# Designing a nanobody against a HicB-like antitoxin

A phenylalanine on a loop lies at the heart of this site, flanked by strands on one side and a helix on the other. It belongs to our target, a HicB-like antitoxin domain-containing protein, and the binder is a nanobody. All structures and binding effects here are computed, and would need experiments to confirm them.

Target sequence: MLYPVYIHPGDNKHAHGVTFPDFPGCFSAADSWEELPAKIQEAVELYFEGETMEIPPPTPLEELVQRPEFEGGVWMMVDIDFSRVRPKAVRINISLPEALVRRIDEYAKAHQMSRSGFLAKVAEEAMRKKHN

Starting nanobody: EVQLVESGGGLVQAGGFLRLSCELRGSTFSDYAFAWFRQAPGKEREFVAGMSRNGRSAEFVKGRFTISRDNAKSTVYLQMSSLKPEDTAIYFCARIKGPRNPFTDEGYDYWGRGTQVTVSS

Predicted starting complex, target first:
Amino acid sequence: MLYPVYIHPGDNKHAHGVTFPDFPGCFSAADSWEELPAKIQEAVELYFEGETMEIPPPTPLEELVQRPEFEGGVWMMVDIDFSRVRPKAVRINISLPEALVRRIDEYAKAHQMSRSGFLAKVAEEAMRKKHN
Amino acid sequence: EVQLVESGGGLVQAGGFLRLSCELRGSTFSDYAFAWFRQAPGKEREFVAGMSRNGRSAEFVKGRFTISRDNAKSTVYLQMSSLKPEDTAIYFCARIKGPRNPFTDEGYDYWGRGTQVTVSS
Repeated sequence: MLYPVYIHPGDNKHAHGVTFPDFPGCFSAADSWEELPAKIQEAVELYFEGETMEIPPPTPLEELVQRPEFEGGVWMMVDIDFSRVRPKAVRINISLPEALVRRIDEYAKAHQMSRSGFLAKVAEEAMRKKHN
Repeated sequence: EVQLVESGGGLVQAGGFLRLSCELRGSTFSDYAFAWFRQAPGKEREFVAGMSRNGRSAEFVKGRFTISRDNAKSTVYLQMSSLKPEDTAIYFCARIKGPRNPFTDEGYDYWGRGTQVTVSS
């Protein structure tokens, strides 16, 4: 899917920096122009890894070029592949204690996520951690 | 209240090493992205490195600085190596505000007071 990214051209001391208008707090940079597409793809994959939030749609470039904070750089349209981090969801049936489900739903609502999103996030975090 | 507290600055000889720390107090840490900036006397504040909440880093100073994070300690680090006199500046830690240009100081909602780094020749 094509997303606009804003490139801050570097020099012999500075990498080319990438701004992602649609992905707040996503960071990428490359020492060469040729590396940028791969670095961008890697950064976006890591940004969404283990996340349950919906992937924001791309902001139209026509809107972005009017914003004054984007000066001195260049725009690129980059084809980003989300298939590795947003595999198709499968429906499953599970049974949990009713009181626990209520607590999950309260927590998920307070953090602007779905029940399924919360469960997926917690499961991934638990599998990533080492425990005593 | 929310605070960013930098430490680890000081005087170092050229070619030396420093590790800066930035501790977030008064807020959750793991859901936020952070960056280091620096400002030399008479110059504008300059982006140095950024770290996403998921651990993806981007370093603007080629090959010499590395940003990292420790969620358990609510701390972001800047490891500086092969220091040069032109690296002399006040270094600031900042937290990402939103989908703004992260290479300017407009994209950040909280800033530390800064820590001085002085590199002698």

Numbering runs sequentially along each chain, without an antibody numbering scheme. That phenylalanine is the target's Phe27, and the nanobody's CDR2 and CDR3 loops both reach it. Each step changes the baseline, meaning the best design so far, and is compared with it.

## Step 1: Positions 58 and 101

Changing Ala58 to Leu in CDR2 and Asn101 to Gln in CDR3 gives a predicted loss. In the baseline, Ala58 rests on the target's Phe27 and Ser28, while Asn101 hydrogen-bonds to its His8, Thr19 and Glu69 backbone. The variant has no reliable modelled placement, so the cause is unclear. The starting design stays.

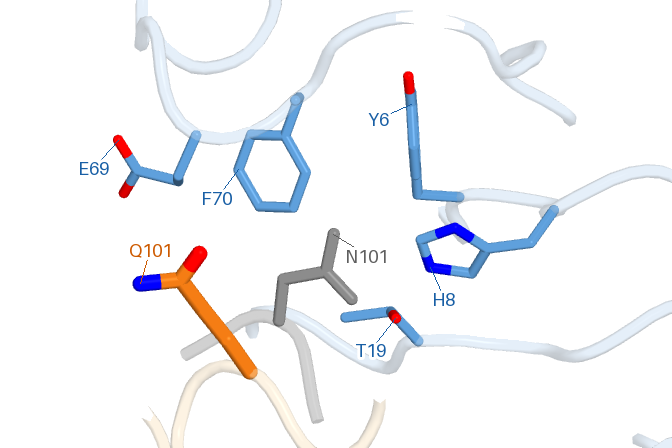
Asn101 to Gln near target His8, Thr19 and Glu69, with the old side chain gray, the new one orange and target residues blue. Dashes in these pictures mark polar contacts in a single prediction; the text goes by what most predictions agree on, which may be fewer bonds.

## Step 2: Positions 52 and 101

Ser52 to Thr in CDR2, together with Asn101 to Gln, is computed to be unfavorable. Ser52 only grazes the target's Gly25 and Phe27, and the variant again cannot be placed with confidence. Both steps lengthen residue 101, which may disturb its hydrogen bonds in this setting, but neither tests it alone. The baseline is unchanged.

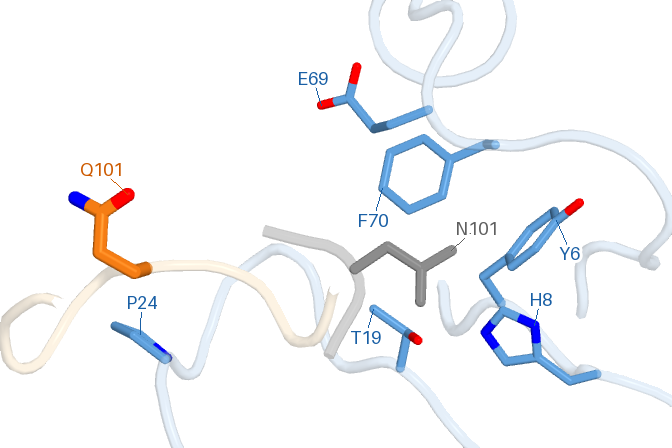
Asn101 to Gln near target His8, Thr19 and Phe70, with the variant laid onto the earlier pose.

## Step 3: Positions 56 and 99

With Arg56 to Lys in CDR2 and Pro99 to Val in CDR3, predicted binding is essentially unchanged. Lysine keeps the salt bridge to the target's Glu42 and the packing on its Ala43 and Leu46, without arginine's close approach to the like-charged target Lys39. Val99 touches the target's Pro21 as well as Pro24. Neither change is kept.

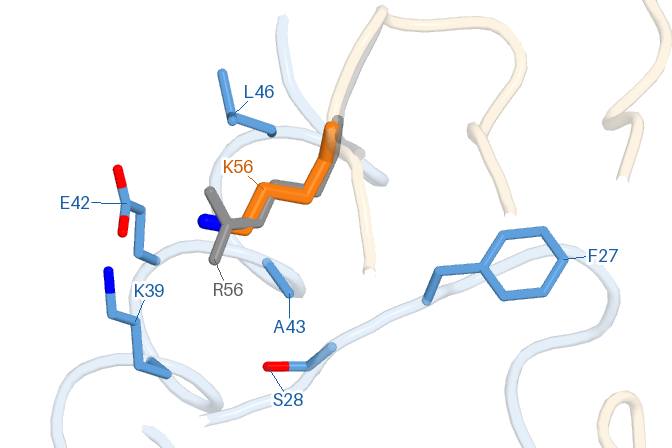
Arg56 to Lys beside target Lys39, Glu42, Ala43 and Leu46.

## Step 4: Positions 52, 54, 56 and 102

Ser52 to Thr, Asn54 to Lys and Arg56 to Tyr in CDR2, plus Pro102 to Ile in CDR3, make the modelled interaction stronger. Thr52 now packs on the target's Phe27, which Ile102 also touches. Where Asn54 bonded to the backbone of the target's Leu46 and Tyr47, Lys54 reaches its Glu49 backbone and forms a salt bridge with its Glu51.

Tyr56 gives up a salt bridge but lies against the target helix and hydrogen-bonds to the target's Ser28. A neutral ring plausibly suits a patch that mixes both charges with nonpolar side chains. The changes share the credit, and all enter the baseline.

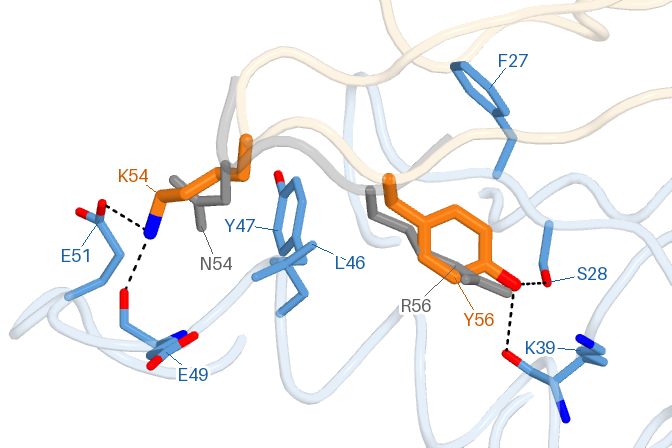
Arg56 to Tyr and Asn54 to Lys among target Ser28, Lys39, Leu46, Glu49 and Glu51.

## Step 5: Positions 58 and 96

Ala58 to Leu, with Ile96 to Tyr in CDR3, brings a predicted gain. Leu58 extends alanine's packing to the target's Ala29, and Tyr96 covers the target's Gly25 in addition to Phe27. Larger side chains probably fill the space around this loop better. Both are carried forward. Leu58 also appeared in step 1, so a change must be judged in its context.

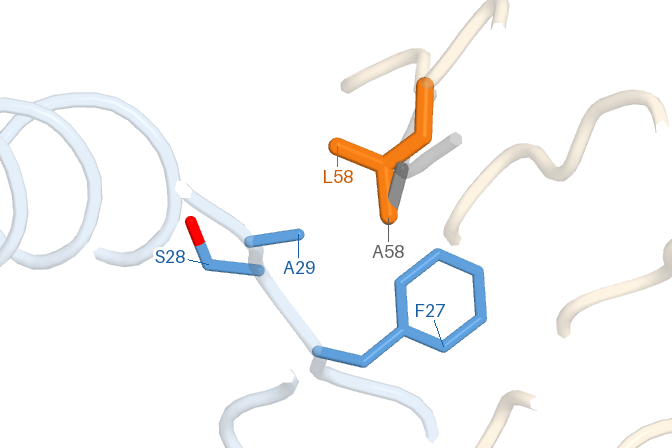
Ala58 to Leu against target Phe27, Ser28 and Ala29.

## Step 6: Positions 56, 58, 99 and 102

After Tyr56 to Glu, Leu58 to Ile, Pro99 to Leu and Ile102 to Thr, predicted binding is sharply reduced. Glu56 loses the hydrogen bond to the target's Ser28 and brings negative charge to a patch containing the target's Glu42, a likely mismatch. Ile58 keeps leucine's partners, but Leu99 loses steady contact. Thr102 gains hydrogen bonds to the target's Thr19, yet the binder shifts position and the set is dropped.

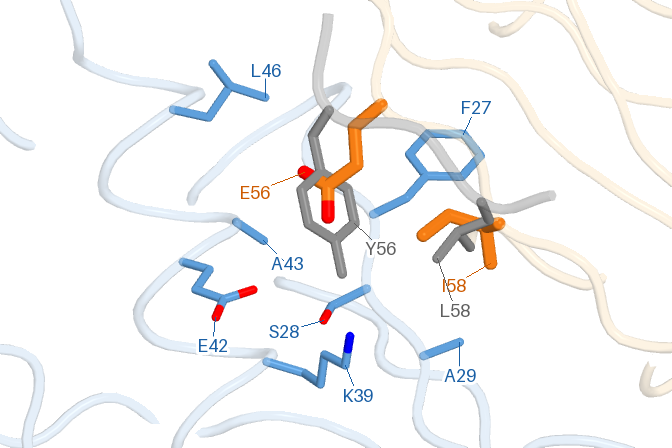
Tyr56 to Glu and Leu58 to Ile near target Phe27, Ser28, Glu42 and Leu46.

## Step 7: Positions 53, 55, 99 and 101

Arg53 to Lys and Gly55 to Ser in CDR2, with Pro99 to Ile and Asn101 to Asp, produce a large predicted loss. Lys53 still touches the target's Tyr47 but lacks arginine's hydrogen bond to that backbone and its salt bridge with the target's Glu51. Arginine's longer, forked end may be needed to reach both. The other positions largely keep their contacts, though Asp101 adds negative charge near the target's Glu69. The baseline stands.

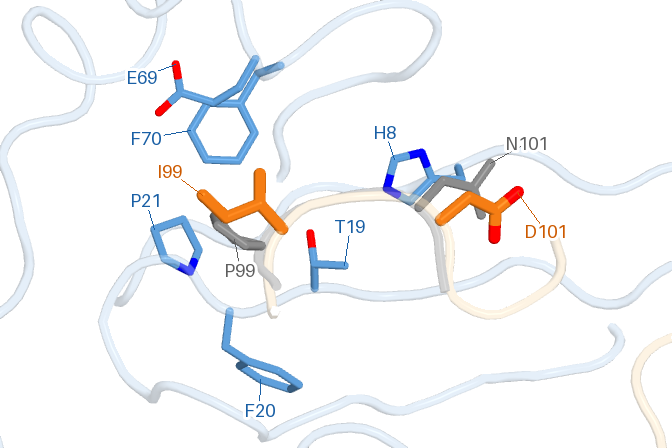
Pro99 to Ile and Asn101 to Asp near target His8, Thr19, Glu69 and Phe70.

## Step 8: Positions 54 and 103

A variant with Lys54 to Leu and, in CDR3, Phe103 to Ser is expected to be a much weaker binder. No dependable binding arrangement emerges. Leucine cannot form the salt bridge to the target's Glu51, and serine lacks the ring that rested on its Gly17. Either could matter, and neither is kept.

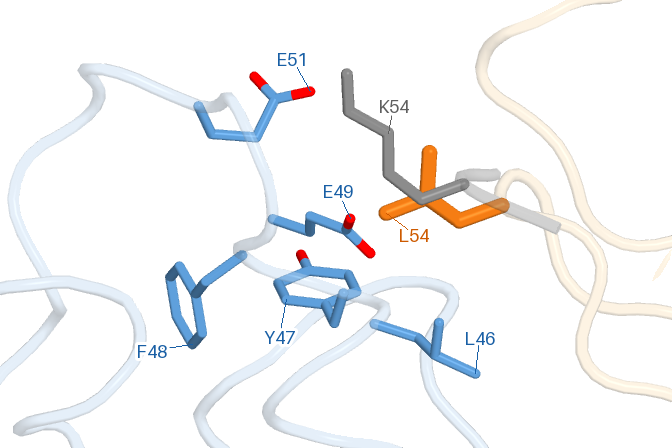
Lys54 to Leu near target Leu46, Tyr47, Glu49 and Glu51.

## Step 9: Positions 52 and 101

Thr52 to Val and Asn101 to Ser are computed to be strongly unfavorable. Val52 still packs on the target's Cys26 and Phe27, and Ser101 on its His8, so the local contacts do not explain the result. Elsewhere, Lys54 loses its packing on the target's Leu46, Tyr47 and Glu51. The baseline holds.

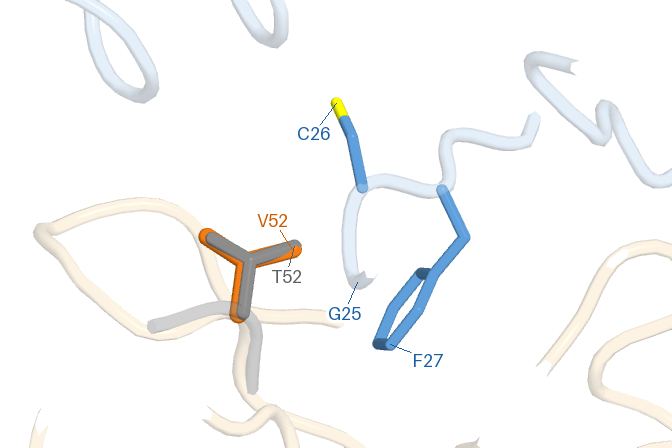
Thr52 to Val beside target Gly25, Cys26 and Phe27.

## Step 10: Positions 52 and 56

When Thr52 goes to Ser and Tyr56 to Arg, the modelled interaction gets much weaker. These reversions leave Ser52 merely brushing the target loop and Arg56 packing only on the target's Ala43, with no bond to its Ser28. This supports the value of Thr52 and Tyr56 as a pair, and both stay.

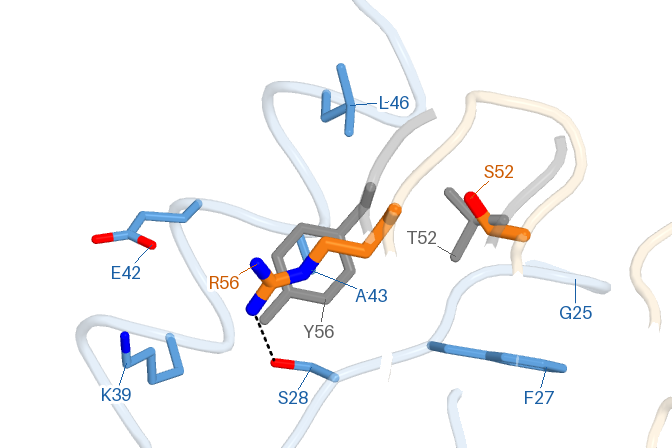
Tyr56 to Arg and Thr52 to Ser near target Phe27, Ser28 and Ala43.

## Step 11: Positions 98 and 101

With Gly98 to Ser and Asn101 to Gln, both in CDR3, predicted binding is improved. Gly98 had no stable contact, whereas Ser98 packs on the target's Pro24 and hydrogen-bonds to its Gly25 backbone. A small hydroxyl side chain seems well suited to approaching this loop. Ile102 also gains packing on the target's Gly17 and Val18.

Gln101 simply keeps the contact with the target's His8. Asn101 had already lost its original hydrogen bonds, which may be why glutamine is tolerated now. Both changes join the baseline.

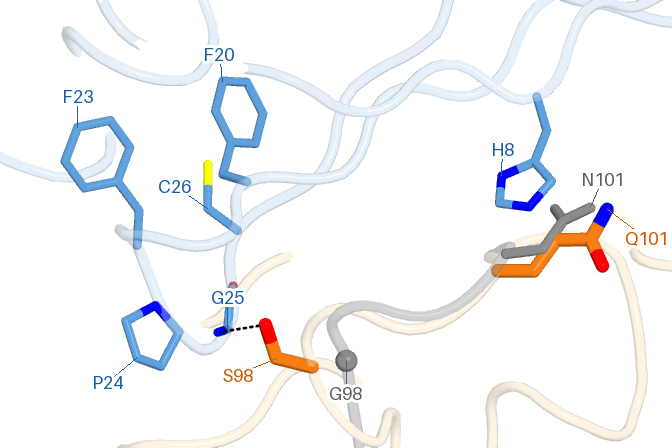
Gly98 to Ser and Asn101 to Gln with target His8, Pro24 and Gly25.

## Step 12: Positions 98 and 102

A predicted loss follows Ser98 to Glu and Ile102 to Gln. Glu98 no longer holds the target's Pro24 or Gly25. Gln102 bonds to the target's Cys26 backbone and still touches Phe27, but gives up packing along the strand from Gly17 to Thr19. The binder moves, and the new bond apparently cannot repay the lost packing. Both changes are discarded.

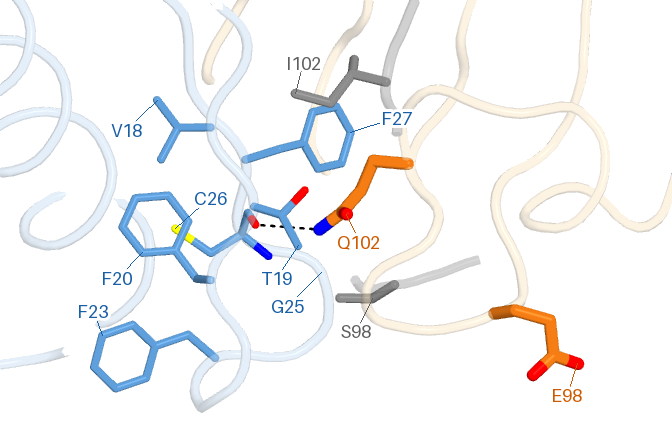
Ile102 to Gln and Ser98 to Glu near target Val18, Thr19, Cys26 and Phe27.

## Step 13: Positions 52, 55, 96 and 98

Thr52 to Tyr, Gly55 to Ala, Tyr96 to Phe and Ser98 to Met greatly reduce predicted binding. The variant has no trustworthy placement. Tyrosine may be too bulky where threonine met the target's Cys26 and Phe27, and methionine lacks serine's hydroxyl, but the effects cannot be separated. None is adopted.

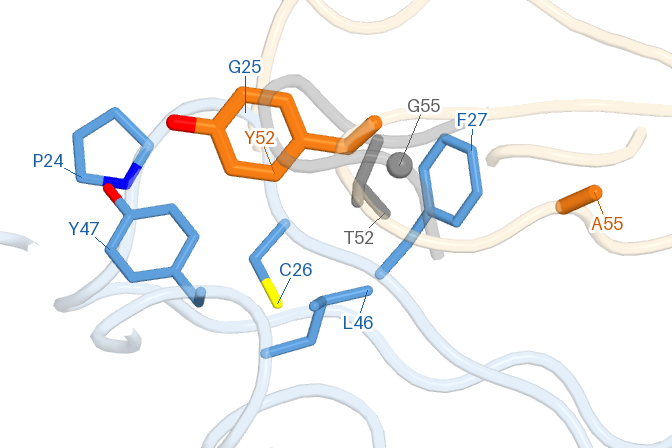
Thr52 to Tyr and Gly55 to Ala near target Cys26, Phe27 and Leu46, with the variant laid onto the earlier pose.

## Step 14: Positions 34 and 98

Phe34 to Tyr in CDR1, with Ser98 to Arg, is computed to be highly unfavorable. Residue 34 loses its marginal contact with the target's Phe27, and Arg98 finds no steady partner. The binder shifts, taking Ala33 off the target's Gly25 and Phe27. As with glutamate, a long side chain at 98 may not fit. The baseline remains.

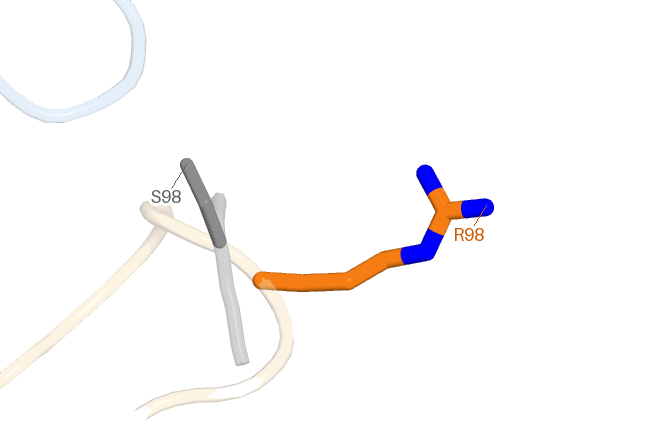
Ser98 to Arg, with the old binder laid onto the new pose and no target residue close enough to draw.

## Step 15: Positions 52 and 53

Thr52 to Glu and Arg53 to Asp give a steep predicted loss. In the baseline these residues pack on the target's Cys26, Phe27 and Tyr47, and the variant yields no credible placement. Putting carboxylates against nonpolar surface near the target's Glu51 is probably costly. The pair is set aside.

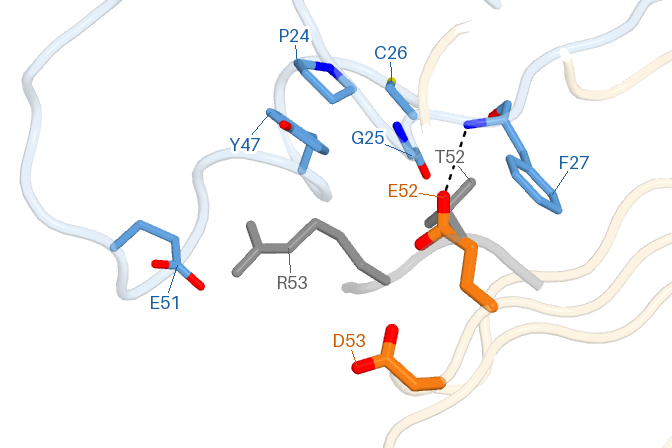
Thr52 to Glu and Arg53 to Asp near target Phe27, Tyr47 and Glu51.

## Step 16: Positions 53, 56, 98 and 100

The design with Arg53 to Lys, Tyr56 to Asn, Ser98 to Arg and, in CDR3, Arg100 to Leu is expected to be a far weaker binder. Lys53 and Arg98 lose steady contact as the binder shifts. Asn56 bonds to the target's Phe27 backbone instead of Ser28. Leu100 finds packing on the target's Pro21 and Phe70, evidently too little to compensate. The baseline is retained.

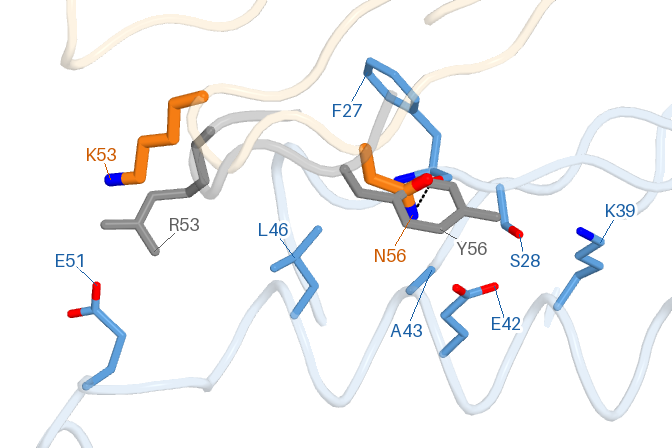
Tyr56 to Asn and Arg53 to Lys near target Phe27, Ser28, Leu46 and Glu51.

## The final design

The best design is the one from step 11, a large predicted gain over the start, with a confidently modelled interface. It carries Thr52, Lys54, Tyr56, Leu58, Tyr96, Ser98, Gln101 and Ile102.

Final nanobody: EVQLVESGGGLVQAGGFLRLSCELRGSTFSDYAFAWFRQAPGKEREFVAGMTRKGYSLEFVKGRFTISRDNAKSTVYLQMSSLKPEDTAIYFCARYKSPRQIFTDEGYDYWGRGTQVTVSS

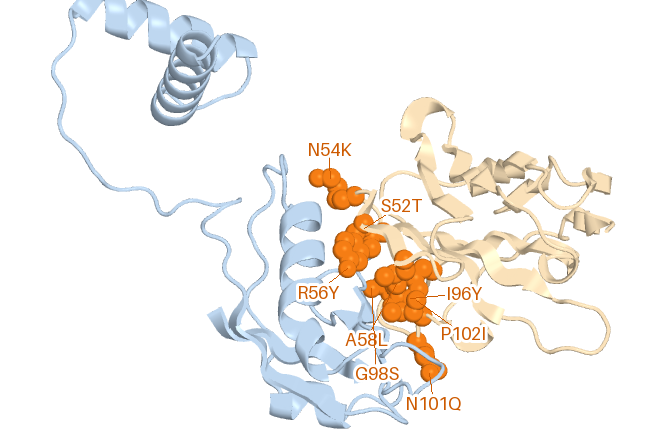
The final complex, with the target pale blue, the binder pale orange and side chains that differ from the start as orange spheres.

## What the target wants

The predictions favor surrounding the target's Phe27 with uncharged packing side chains: compact Thr52, nonpolar Leu58 and Ile102, and aromatic Tyr96. Along the target helix they favor Arg53 against Tyr47, positive Lys54 for Glu51, and a Tyr56 ring whose hydroxyl can reach Ser28. In CDR3, they favor small, polar Ser98 beside the target's Pro24 and Gly25, with Pro99 and Phe103 retained.

They disfavor designs with acidic residues at 52, 53 or 56, lysine at 53, long side chains at 98, or polar replacements at 102 and 103. Every change was tested alongside others, so these preferences are inferences from combinations.